How does a binder grip a surface that mixes aromatic rings and methionines with acidic side chains and exposed backbone? Nonpolar groups gain from being covered, while polar groups need new partners for the water they give up. This site on the antirestriction protein ArdA from Bifidobacterium poses both demands, across helix, strands and loops.

Target sequence: MPSSQSTVASLRLVPYEIRVYVANLAAYNAGMMRGDWITLPVSQTDLDDFLDEHVYQWHGADDEYAIHDYEQDGLLARLDWKVYEYQDLDELNALATLAKERLTTDEDWDRLGLAIDYCLPGSADAVTLCNAILQLDDVAYSPYDLPDNVTVENTPDREERYGYDKINRDPDVRRAILDGGLDCYFDFAKYGRDDVASGYVELGDYGWLDCSQPVPDADKYSRYEVLDAAGLG

Starting nanobody: QVQLAESGGGLVQPGGSLRLSCSASGGIDSIRYMGWYRQAPGKQRELVASIMLGVLGITNYADSVKGRFTISRDNVEKRVYLEMNNLKPEDTAVYYCNAQDKEDAYWGQGTQVTVSS

A model of the two together, with the target as the first chain:
């Protein structure tokens, strides 16, 4: 029956959201579940209320939590980033908050992805990711300057898009190849690939990273400064 | 309704090994925690080992069994296992499978483990 093949879609997190299961450690060590799911970002008041109502105050034990599960969706999926058992919720909340506030365009997300892949240490923690978001304008990223008829959708090969960008940025070459109607004979992907193979650039969907430029200082902002910038401190 | 079925108990000599198995069935979609408890005669039921069924797979062990027992899971079959090595007479007890969701705990009927010469 063709009409019976409709899929019940599960709720998906929006790209900046982080959803984690927060457990009371003393309860867990005693063989009991006490905890709940929370979706970040939230206000500091809502985080405090969540911990008090759903996690803390178990039989007079010390108020300690750990993260015992998370959704492989939203920000964690978008960044291919893992939450660890003893990660600080305030830092995760800051990360989700800054992502919501600062990553508003496809270019912002593209720029951050390149920074994570090529500018940050391979074991970046939440404060390091927040530093990257706060310094996004310092990532040496250039949006593609493409001819009007070239889009991400109709030209999905990144090397081809970059090849168009290289040509379009040079007025004499643009005139000869694109305006002159010679584009059907030109291998844009091959032209773009030489810079990537040489290590001069790394390509995103909407722009490219100049690998010859300095990277942002991953330690510029302390934990306190990151929380303050997120309005949580 | 969640139903738990244990297997693998028995009589074994000191230093021996056993493998307990527990399968969960029924309305199990919300179960996030499974574990093993034991109760010796005249004693209270105590945690032996537990595992979270989420992506992190966090485990917990009683101090008395660390290094000798290993809990593991099969999320496809909705099973947990307890590998018990270097068994001692003080491990003699009825072993219960436990599963928990946010609101309730569920228990199996228990399987006897006896460690004796």
């Amino acid at each position: 029956m063709p009409s019976s093949q409709s899929t019940v879609a599960s709720l998906r997190l929006v790209p900046y959201e982080i959803r984690v299961y927060v457990a009371n450690l003393a309860a867990y060590n005693a063989g009991m579940m006490r905890g709940d799911w929370i979706t970040l970002p939230v206000s500091q008041t809502d985080l405090d209320d969540f911990l008090d109502e759903h996690v803390y105050q178990w039989h007079g034990a010390d108020d300690e939590y750990a993260i015992h599960d998370y959704e492989q969706d939203g920000l964690l999926a978008r960044l291919d980033w893992k939450v660890y058992e003893y990660q600080d919720l305030d830092e995760l909340n800051a990360l989700a908050t800054l992502a919501k506030e600062r990553l508003t365009t496809d270019e912002d997300w593209d720029r951050l992805g390149l920074a994570i892949d090529y500018c940050l240490p391979g074991s970046a923690d939440a404060v390091t990711l927040c530093n990257a978001i706060l310094q996004l304008d310092d990532v040496a990223y250039s949006p593609y300057d493409l001819p009007d008829n070239v889009t991400v959708e109709n030209t999905p090969d990144r090397e081809e898009r970059y090849g168009y960008d290289k040509i379009n940025r040079d007025p004499d070459v643009r005139r000869a190849i694109l305006d002159g109607g010679l584009d059907c004979y030109f291998d844009f992907a091959k032209y773009g690939r030489d810079d990537v193979a040489s290590g001069y650039v790394e390509l995103g969907d909407y722009g490219w990273l100049d690998c010859s430029q300095p990277v942002p200082d991953a330690d510029k902002y302390s934990r306190y400064e990151v929380l303050d910038a997120a309005g949580l401190g | 309704q969640v139903q738990l079925a244990e297997s693998g108990g028995g009589l074994v000599q000191p230093g021996g090994s056993l493998r307990l198995s527990c399968s969960a069935s029924g309305g199990i979609d919300s179960i996030r925690y499974m574990g093993w408890y034991r109760q010796a005669p005249g004693k209270q039921r105590e945690l032996v080992a537990s595992i979270m069924l989420g992506v992190l797979g966090i485990t917990n062990y009683a101090d008395s069994v660390k290094g000798r027992f290993t809990i593991s899971r099969d999320n496809v079959e909705k099973r947990v296992y307890l590998e018990m090595n270097n068994l001692k007479p003080e491990d003699t007890a009825v072993y219960y499978c436990n599963a928990q969701d946010k609101e309730d705990a569920y228990w199996g009927q228990g399987t006897q483990v006896t460690v004796s010469s």

Numbering is sequential along each chain and follows no antibody scheme. Nothing here is measured in a lab: all structures and effects are computed predictions.

At the start, the binder's CDR2 lies against target Tyr28 and the stretch from Ile67 to Gln72. CDR1 and CDR3 meet target Gly31 and Met33, with framework residues alongside. Each mutant is made from, and compared with, the incumbent, the best design so far.

## Leu56Phe

Problem: What happens when Leu56Phe puts an aromatic ring into CDR2?

Solution: Predicted affinity falls sharply. Leucine rests against target Ile67, His68 and Tyr70, whereas the mutant cannot be placed on the target with confidence. A rigid ring may not fit there, though no reliable contacts are available to confirm it. Leu56 stays.

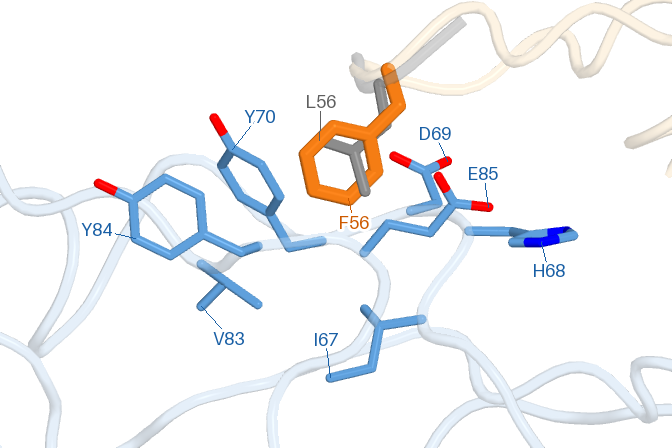
Leu56Phe near target Ile67, His68 and Tyr70, with the old side chain gray, the new one orange and target residues blue. Each close-up shows one of several predicted models, with close polar atoms joined by dashes; the discussion ignores those that don't recur across predictions.

## Ile58Val

Problem: Does trimming a carbon from CDR2 with Ile58Val matter?

Solution: Predicted affinity is about the same. Valine keeps the backbone hydrogen bond to target Tyr28 and still touches Tyr28, His68 and Glu85, so the extra carbon appears dispensable. Binder Asn60 loses its hydrogen bond to the Tyr28 backbone at no evident cost. The incumbent keeps Ile58.

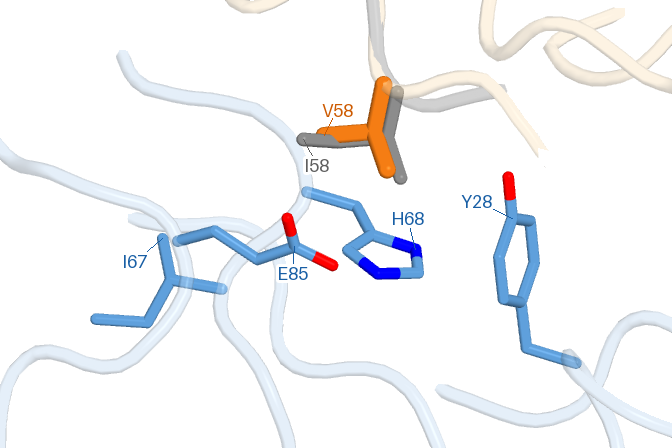
Ile58Val beside target Tyr28, His68 and Glu85.

## Ala105Gln

Problem: How does a longer, polar side chain in CDR3, Ala105Gln, fare?

Solution: Predicted affinity rises, and this mutant becomes the incumbent. Alanine has no lasting contact with the target, but glutamine reaches the loop residue Met32. Its methylene groups can lie against a methionine, so the gain plausibly comes from added packing.

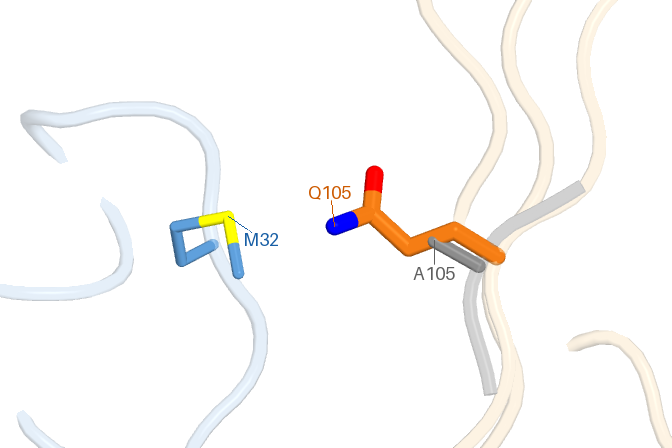
Ala105Gln with target Met32.

## Gly54Pro

Problem: What follows from stiffening CDR2 with Gly54Pro?

Solution: There is a large fall in predicted affinity. Glycine only grazes target Asp69, and with proline no dependable bound arrangement emerges. Glycine takes little room and allows unusual backbone angles, either of which this loop may need. Gly54 is retained.

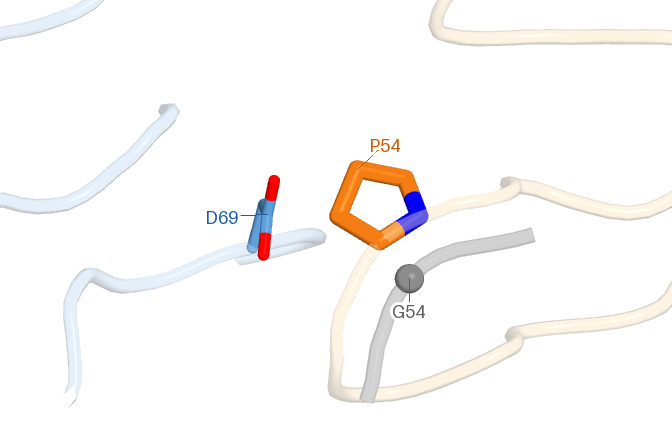
Gly54Pro near target Asp69.

## Lys102Met

Problem: What does removing a positive charge from CDR3 with Lys102Met do?

Solution: It raises predicted affinity. Lysine forms a salt bridge with target Asp36; methionine gives that up and lies against both Asp36 and Tyr21. Exposed salt bridges often contribute little because water competes for the charges, and covering an aromatic ring may be worth more here. Met102 is carried forward.

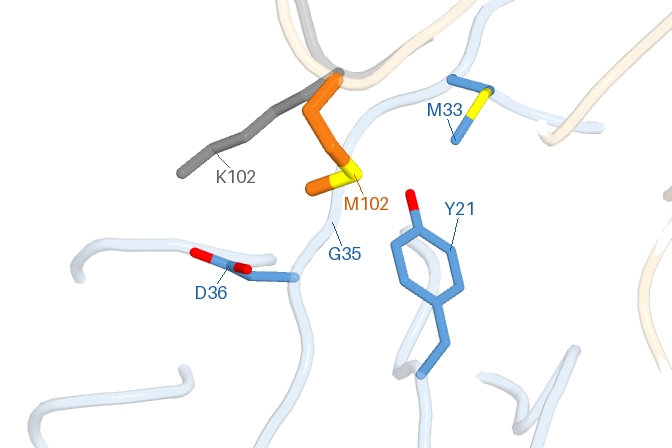
Lys102Met beside target Tyr21 and Asp36.

## Ile58Lys

Problem: How does Ile58Lys, a positive charge near target Glu85, affect the design?

Solution: Predicted affinity falls steeply. Lysine does form a salt bridge with Glu85, and binder Thr59 gains a backbone hydrogen bond to target Tyr28. However, position 58 loses target His68, binder Tyr33 and Ser50 lose contacts with Tyr28, and binder Asn60 loses its bond to the target Asn29 backbone. The charge pair apparently cannot repay the disruption, so Ile58 remains.

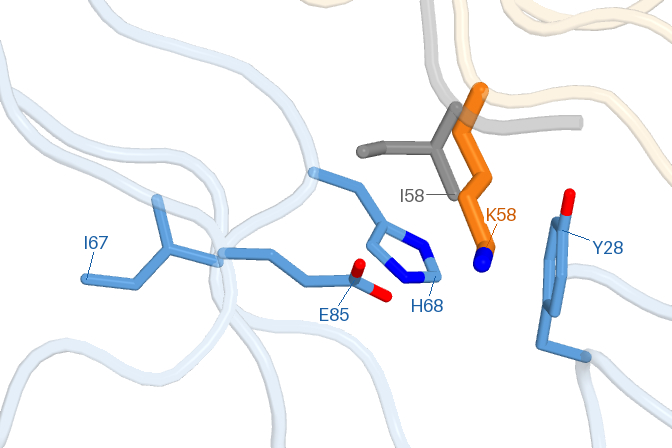
Ile58Lys among target Tyr28, His68 and Glu85.

## Gly54Phe

Problem: What comes of adding a bulky side chain to CDR2 with Gly54Phe?

Solution: Predicted affinity falls a long way. Where glycine merely brushes target Asp69, phenylalanine meets Tyr21, His68 and Asp69. Other contacts shift: binder Met52 trades target Tyr21 for Met33, binder Val55 trades Gln72 for packing on Asp69, and binder Met102 leaves Asp36. Together with the proline result, this suggests that the loop depends on glycine to sit well. The substitution is dropped.

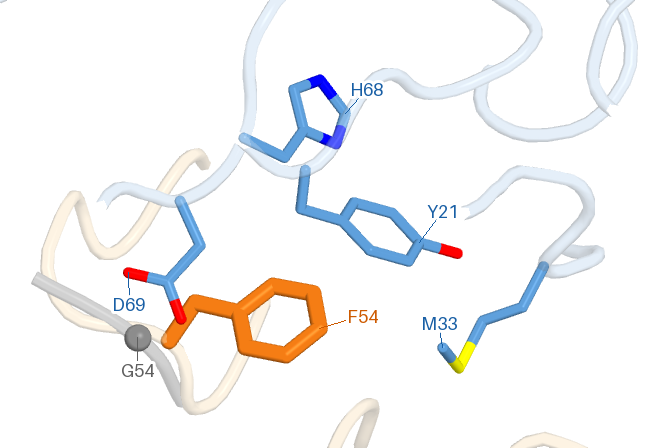
Gly54Phe with target Tyr21, Met33, His68 and Asp69.

## Tyr33Arg

Problem: What is the effect of exchanging a CDR1 ring for a charged chain in Tyr33Arg?

Solution: The fall in predicted affinity is large. Like tyrosine, arginine touches target Tyr28, Gly31 and Met33, but it hydrogen bonds to the backbone of Tyr28 and Met32 instead of Gly31. Binder Leu47, Ser50 and Met52 lose contacts with target Gly31, Tyr28 and Tyr21, respectively. Burying a charge here is probably costly and may unsettle the neighbours. Tyr33 stays.

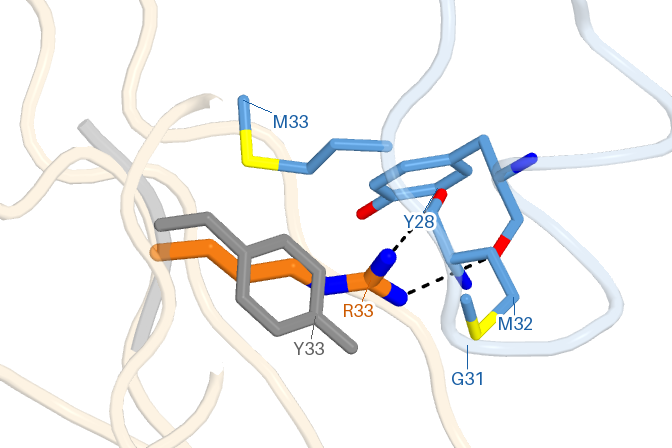
Tyr33Arg beside target Tyr28, Gly31, Met32 and Met33.

## Gln105Arg

Problem: Does adding a charge to CDR3 with Gln105Arg make a difference?

Solution: Predicted affinity holds level. Arginine leans on target Met32 as glutamine does and finds no salt bridge. The carbon stem they share seems to be what counts. Gln105 is kept.

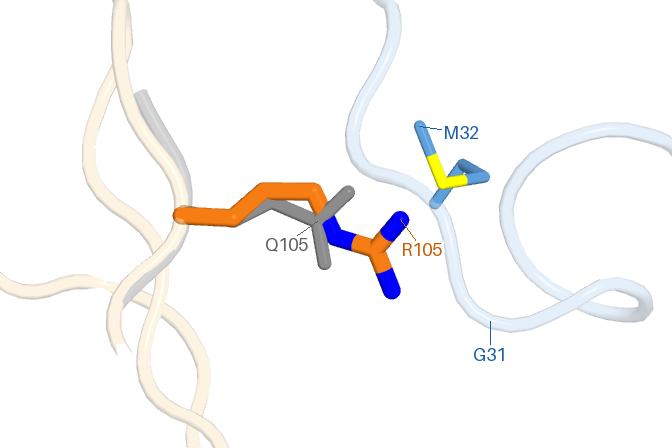
Gln105Arg near target Gly31 and Met32.

## Tyr33Asn

Problem: How does a small amide in CDR1, Tyr33Asn, compare with the ring?

Solution: Predicted affinity falls sharply. Asparagine still touches target Met33 but loses the packing against Tyr28 and Gly31 and the hydrogen bond to the Gly31 backbone. A new contact between binder Arg32 and target Trp37 does not compensate. A strongly polar group may be a poor neighbour for Met33, and the incumbent stands.

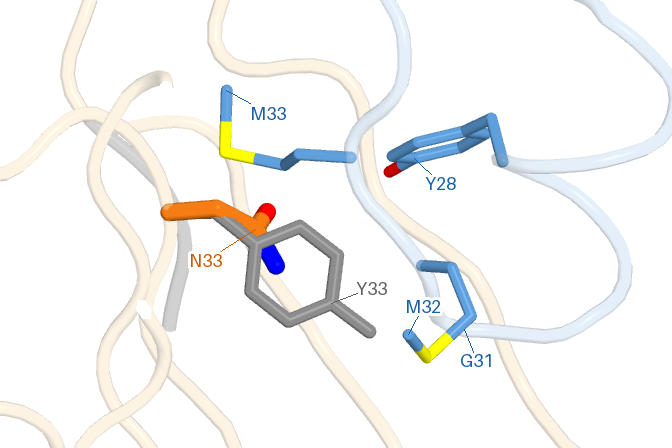
Tyr33Asn with target Tyr28, Gly31 and Met33.

## Leu56Met

Problem: What does an unbranched side chain in CDR2, Leu56Met, change?

Solution: Predicted affinity rises. Methionine preserves leucine's contacts with target Ile67, His68 and Tyr70 and extends to Asp69, Tyr84 and Glu85. A flexible nonpolar chain can probably follow this surface between strand and loop in a way that phenylalanine cannot. This mutant is the new incumbent.

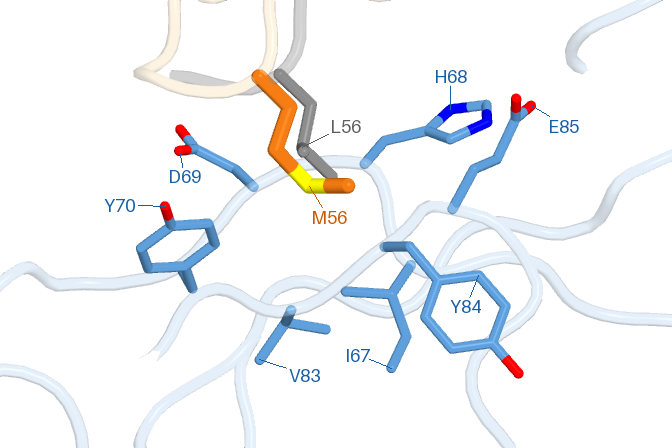
Leu56Met among target Ile67, His68, Asp69, Tyr70, Tyr84 and Glu85.

## Glu103Asp

Problem: What results from shortening an acidic CDR3 side chain with Glu103Asp?

Solution: Predicted affinity is essentially unchanged. Neither residue makes a persistent contact with the target, and the charge is the same, so there seems little to gain or lose. Glu103 remains.

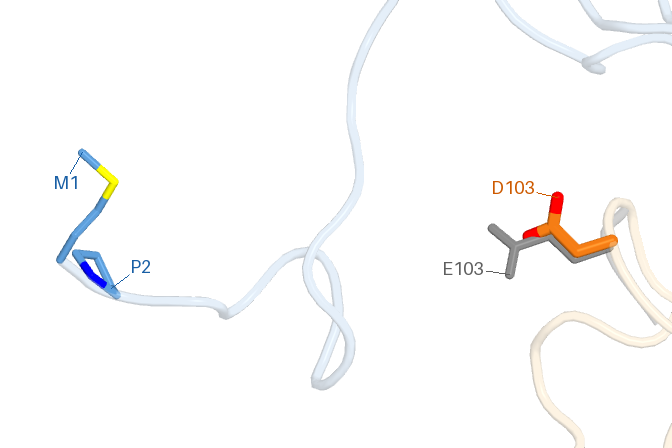
Glu103Asp with target Met1 and Pro2.

## Arg32Trp

Problem: How does Arg32Trp, trading charge for a large ring in CDR1, turn out?

Solution: Predicted affinity falls. Arginine lies against target Met33 and forms a salt bridge with Asp69. Tryptophan keeps Met33 and adds Tyr21 and Trp37, but cannot pair with the acid. This particular salt bridge appears to be worth more than the extra packing, and Arg32 is retained.

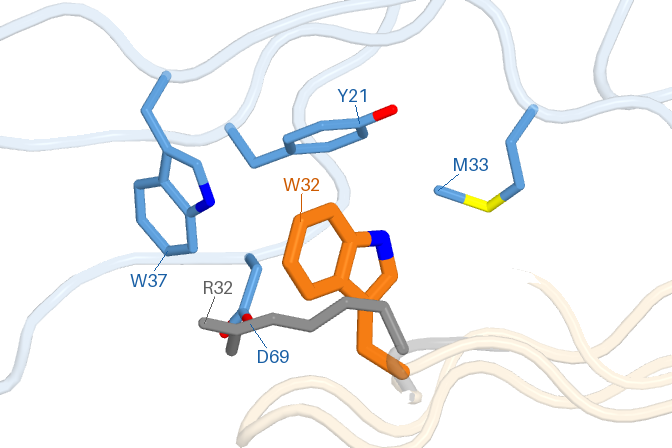
Arg32Trp beside target Tyr21, Met33, Trp37 and Asp69.

## Tyr33Leu

Problem: What happens with an aliphatic side chain in CDR1, Tyr33Leu?

Solution: Predicted affinity stays about level. Leucine touches only target Met33, giving up tyrosine's contacts with Tyr28 and Gly31. Asparagine does the same and fares far worse, so contacts alone do not explain the result. Across the variants, a largely nonpolar, uncharged side chain looks like the requirement. The incumbent keeps Tyr33.

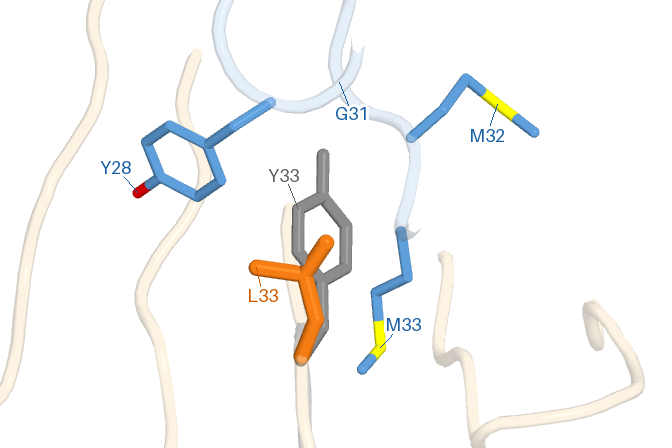
Tyr33Leu near target Tyr28, Gly31 and Met33.

## Glu103Asn

Problem: Does neutralizing a CDR3 acid with Glu103Asn alter anything?

Solution: There is no appreciable change in predicted affinity. Asparagine, like glutamate, has no settled partner on the target, which suggests that the charge here matters little to the interface. The substitution is not adopted.

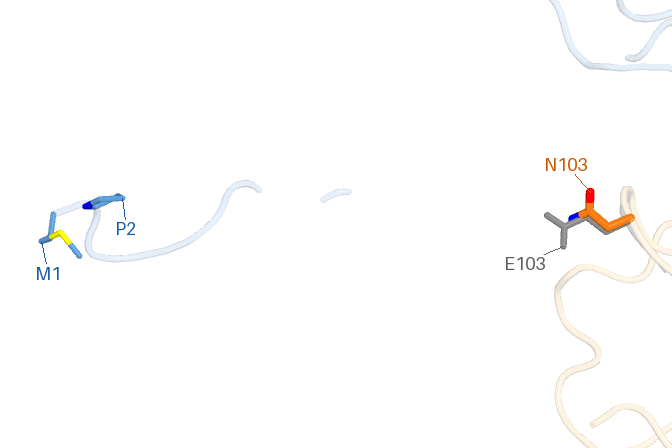
Glu103Asn with target Met1 and Pro2.

## Ser30Gln

Problem: What does lengthening a polar CDR1 side chain with Ser30Gln do?

Solution: It leaves predicted affinity much as it is. Neither serine nor glutamine engages the target consistently, so extra length presumably helps only where a surface is within reach. Ser30 stays.

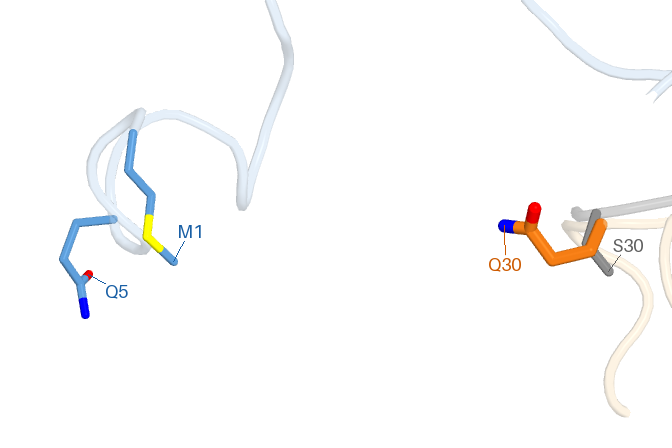
Ser30Gln with target Met1 and Gln5.

## Gln105Leu

Problem: How does a fully nonpolar side chain in CDR3, Gln105Leu, fare?

Solution: Predicted affinity holds steady, and Gln105 is kept. Leucine rests on target Met32, as glutamine and arginine do. Reaching that methionine appears to matter more than polarity or charge.

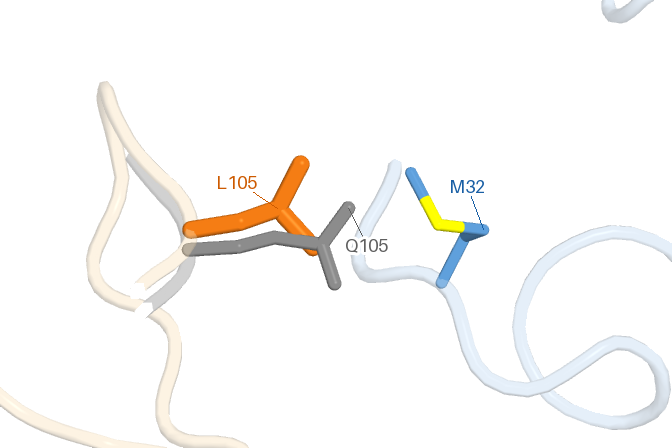
Gln105Leu beside target Met32.

## The resulting design

The best design overall carries Leu56Met, Lys102Met and Ala105Gln. Its predicted affinity is far above that of the starting nanobody, and its interface is modelled with confidence.

Final sequence: QVQLAESGGGLVQPGGSLRLSCSASGGIDSIRYMGWYRQAPGKQRELVASIMLGVMGITNYADSVKGRFTISRDNVEKRVYLEMNNLKPEDTAVYYCNAQDMEDQYWGQGTQVTVSS

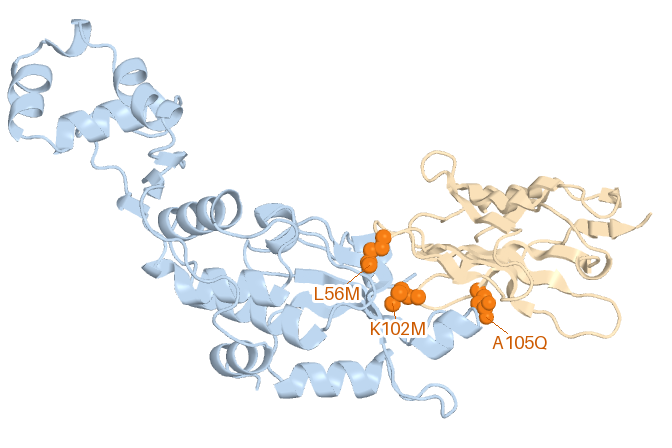
The whole final complex, with the target pale blue, the binder pale orange and the side chains that differ from the start as orange spheres.

## What this target wants from a binder

The predictions favor flexible side chains that extend the packing. These are methionine at binder position 56, spanning target Ile67 to Tyr70 and reaching Tyr84 and Glu85; methionine at 102, against target Tyr21 and Asp36; and a residue at 105 long enough to touch target Met32, whether glutamine, arginine or leucine.

They also favor largely nonpolar side chains around target Tyr28 and Met33: tyrosine or leucine at binder position 33, and isoleucine or valine at 58. Binder Gly54 is best left alone, as is Arg32 with its salt bridge to target Asp69. Binder Tyr37, Asn60 and Gln100 hydrogen bond to the target backbone in the model, though no mutant tests them. Positions 30 and 103 are indifferent to the substitutions tried.

The predictions disfavor arginine or asparagine at 33, lysine at 58, phenylalanine at 56, proline or phenylalanine at 54, and tryptophan at 32. Several of these make new contacts and still lower predicted affinity, so each added contact has to be weighed against what it displaces.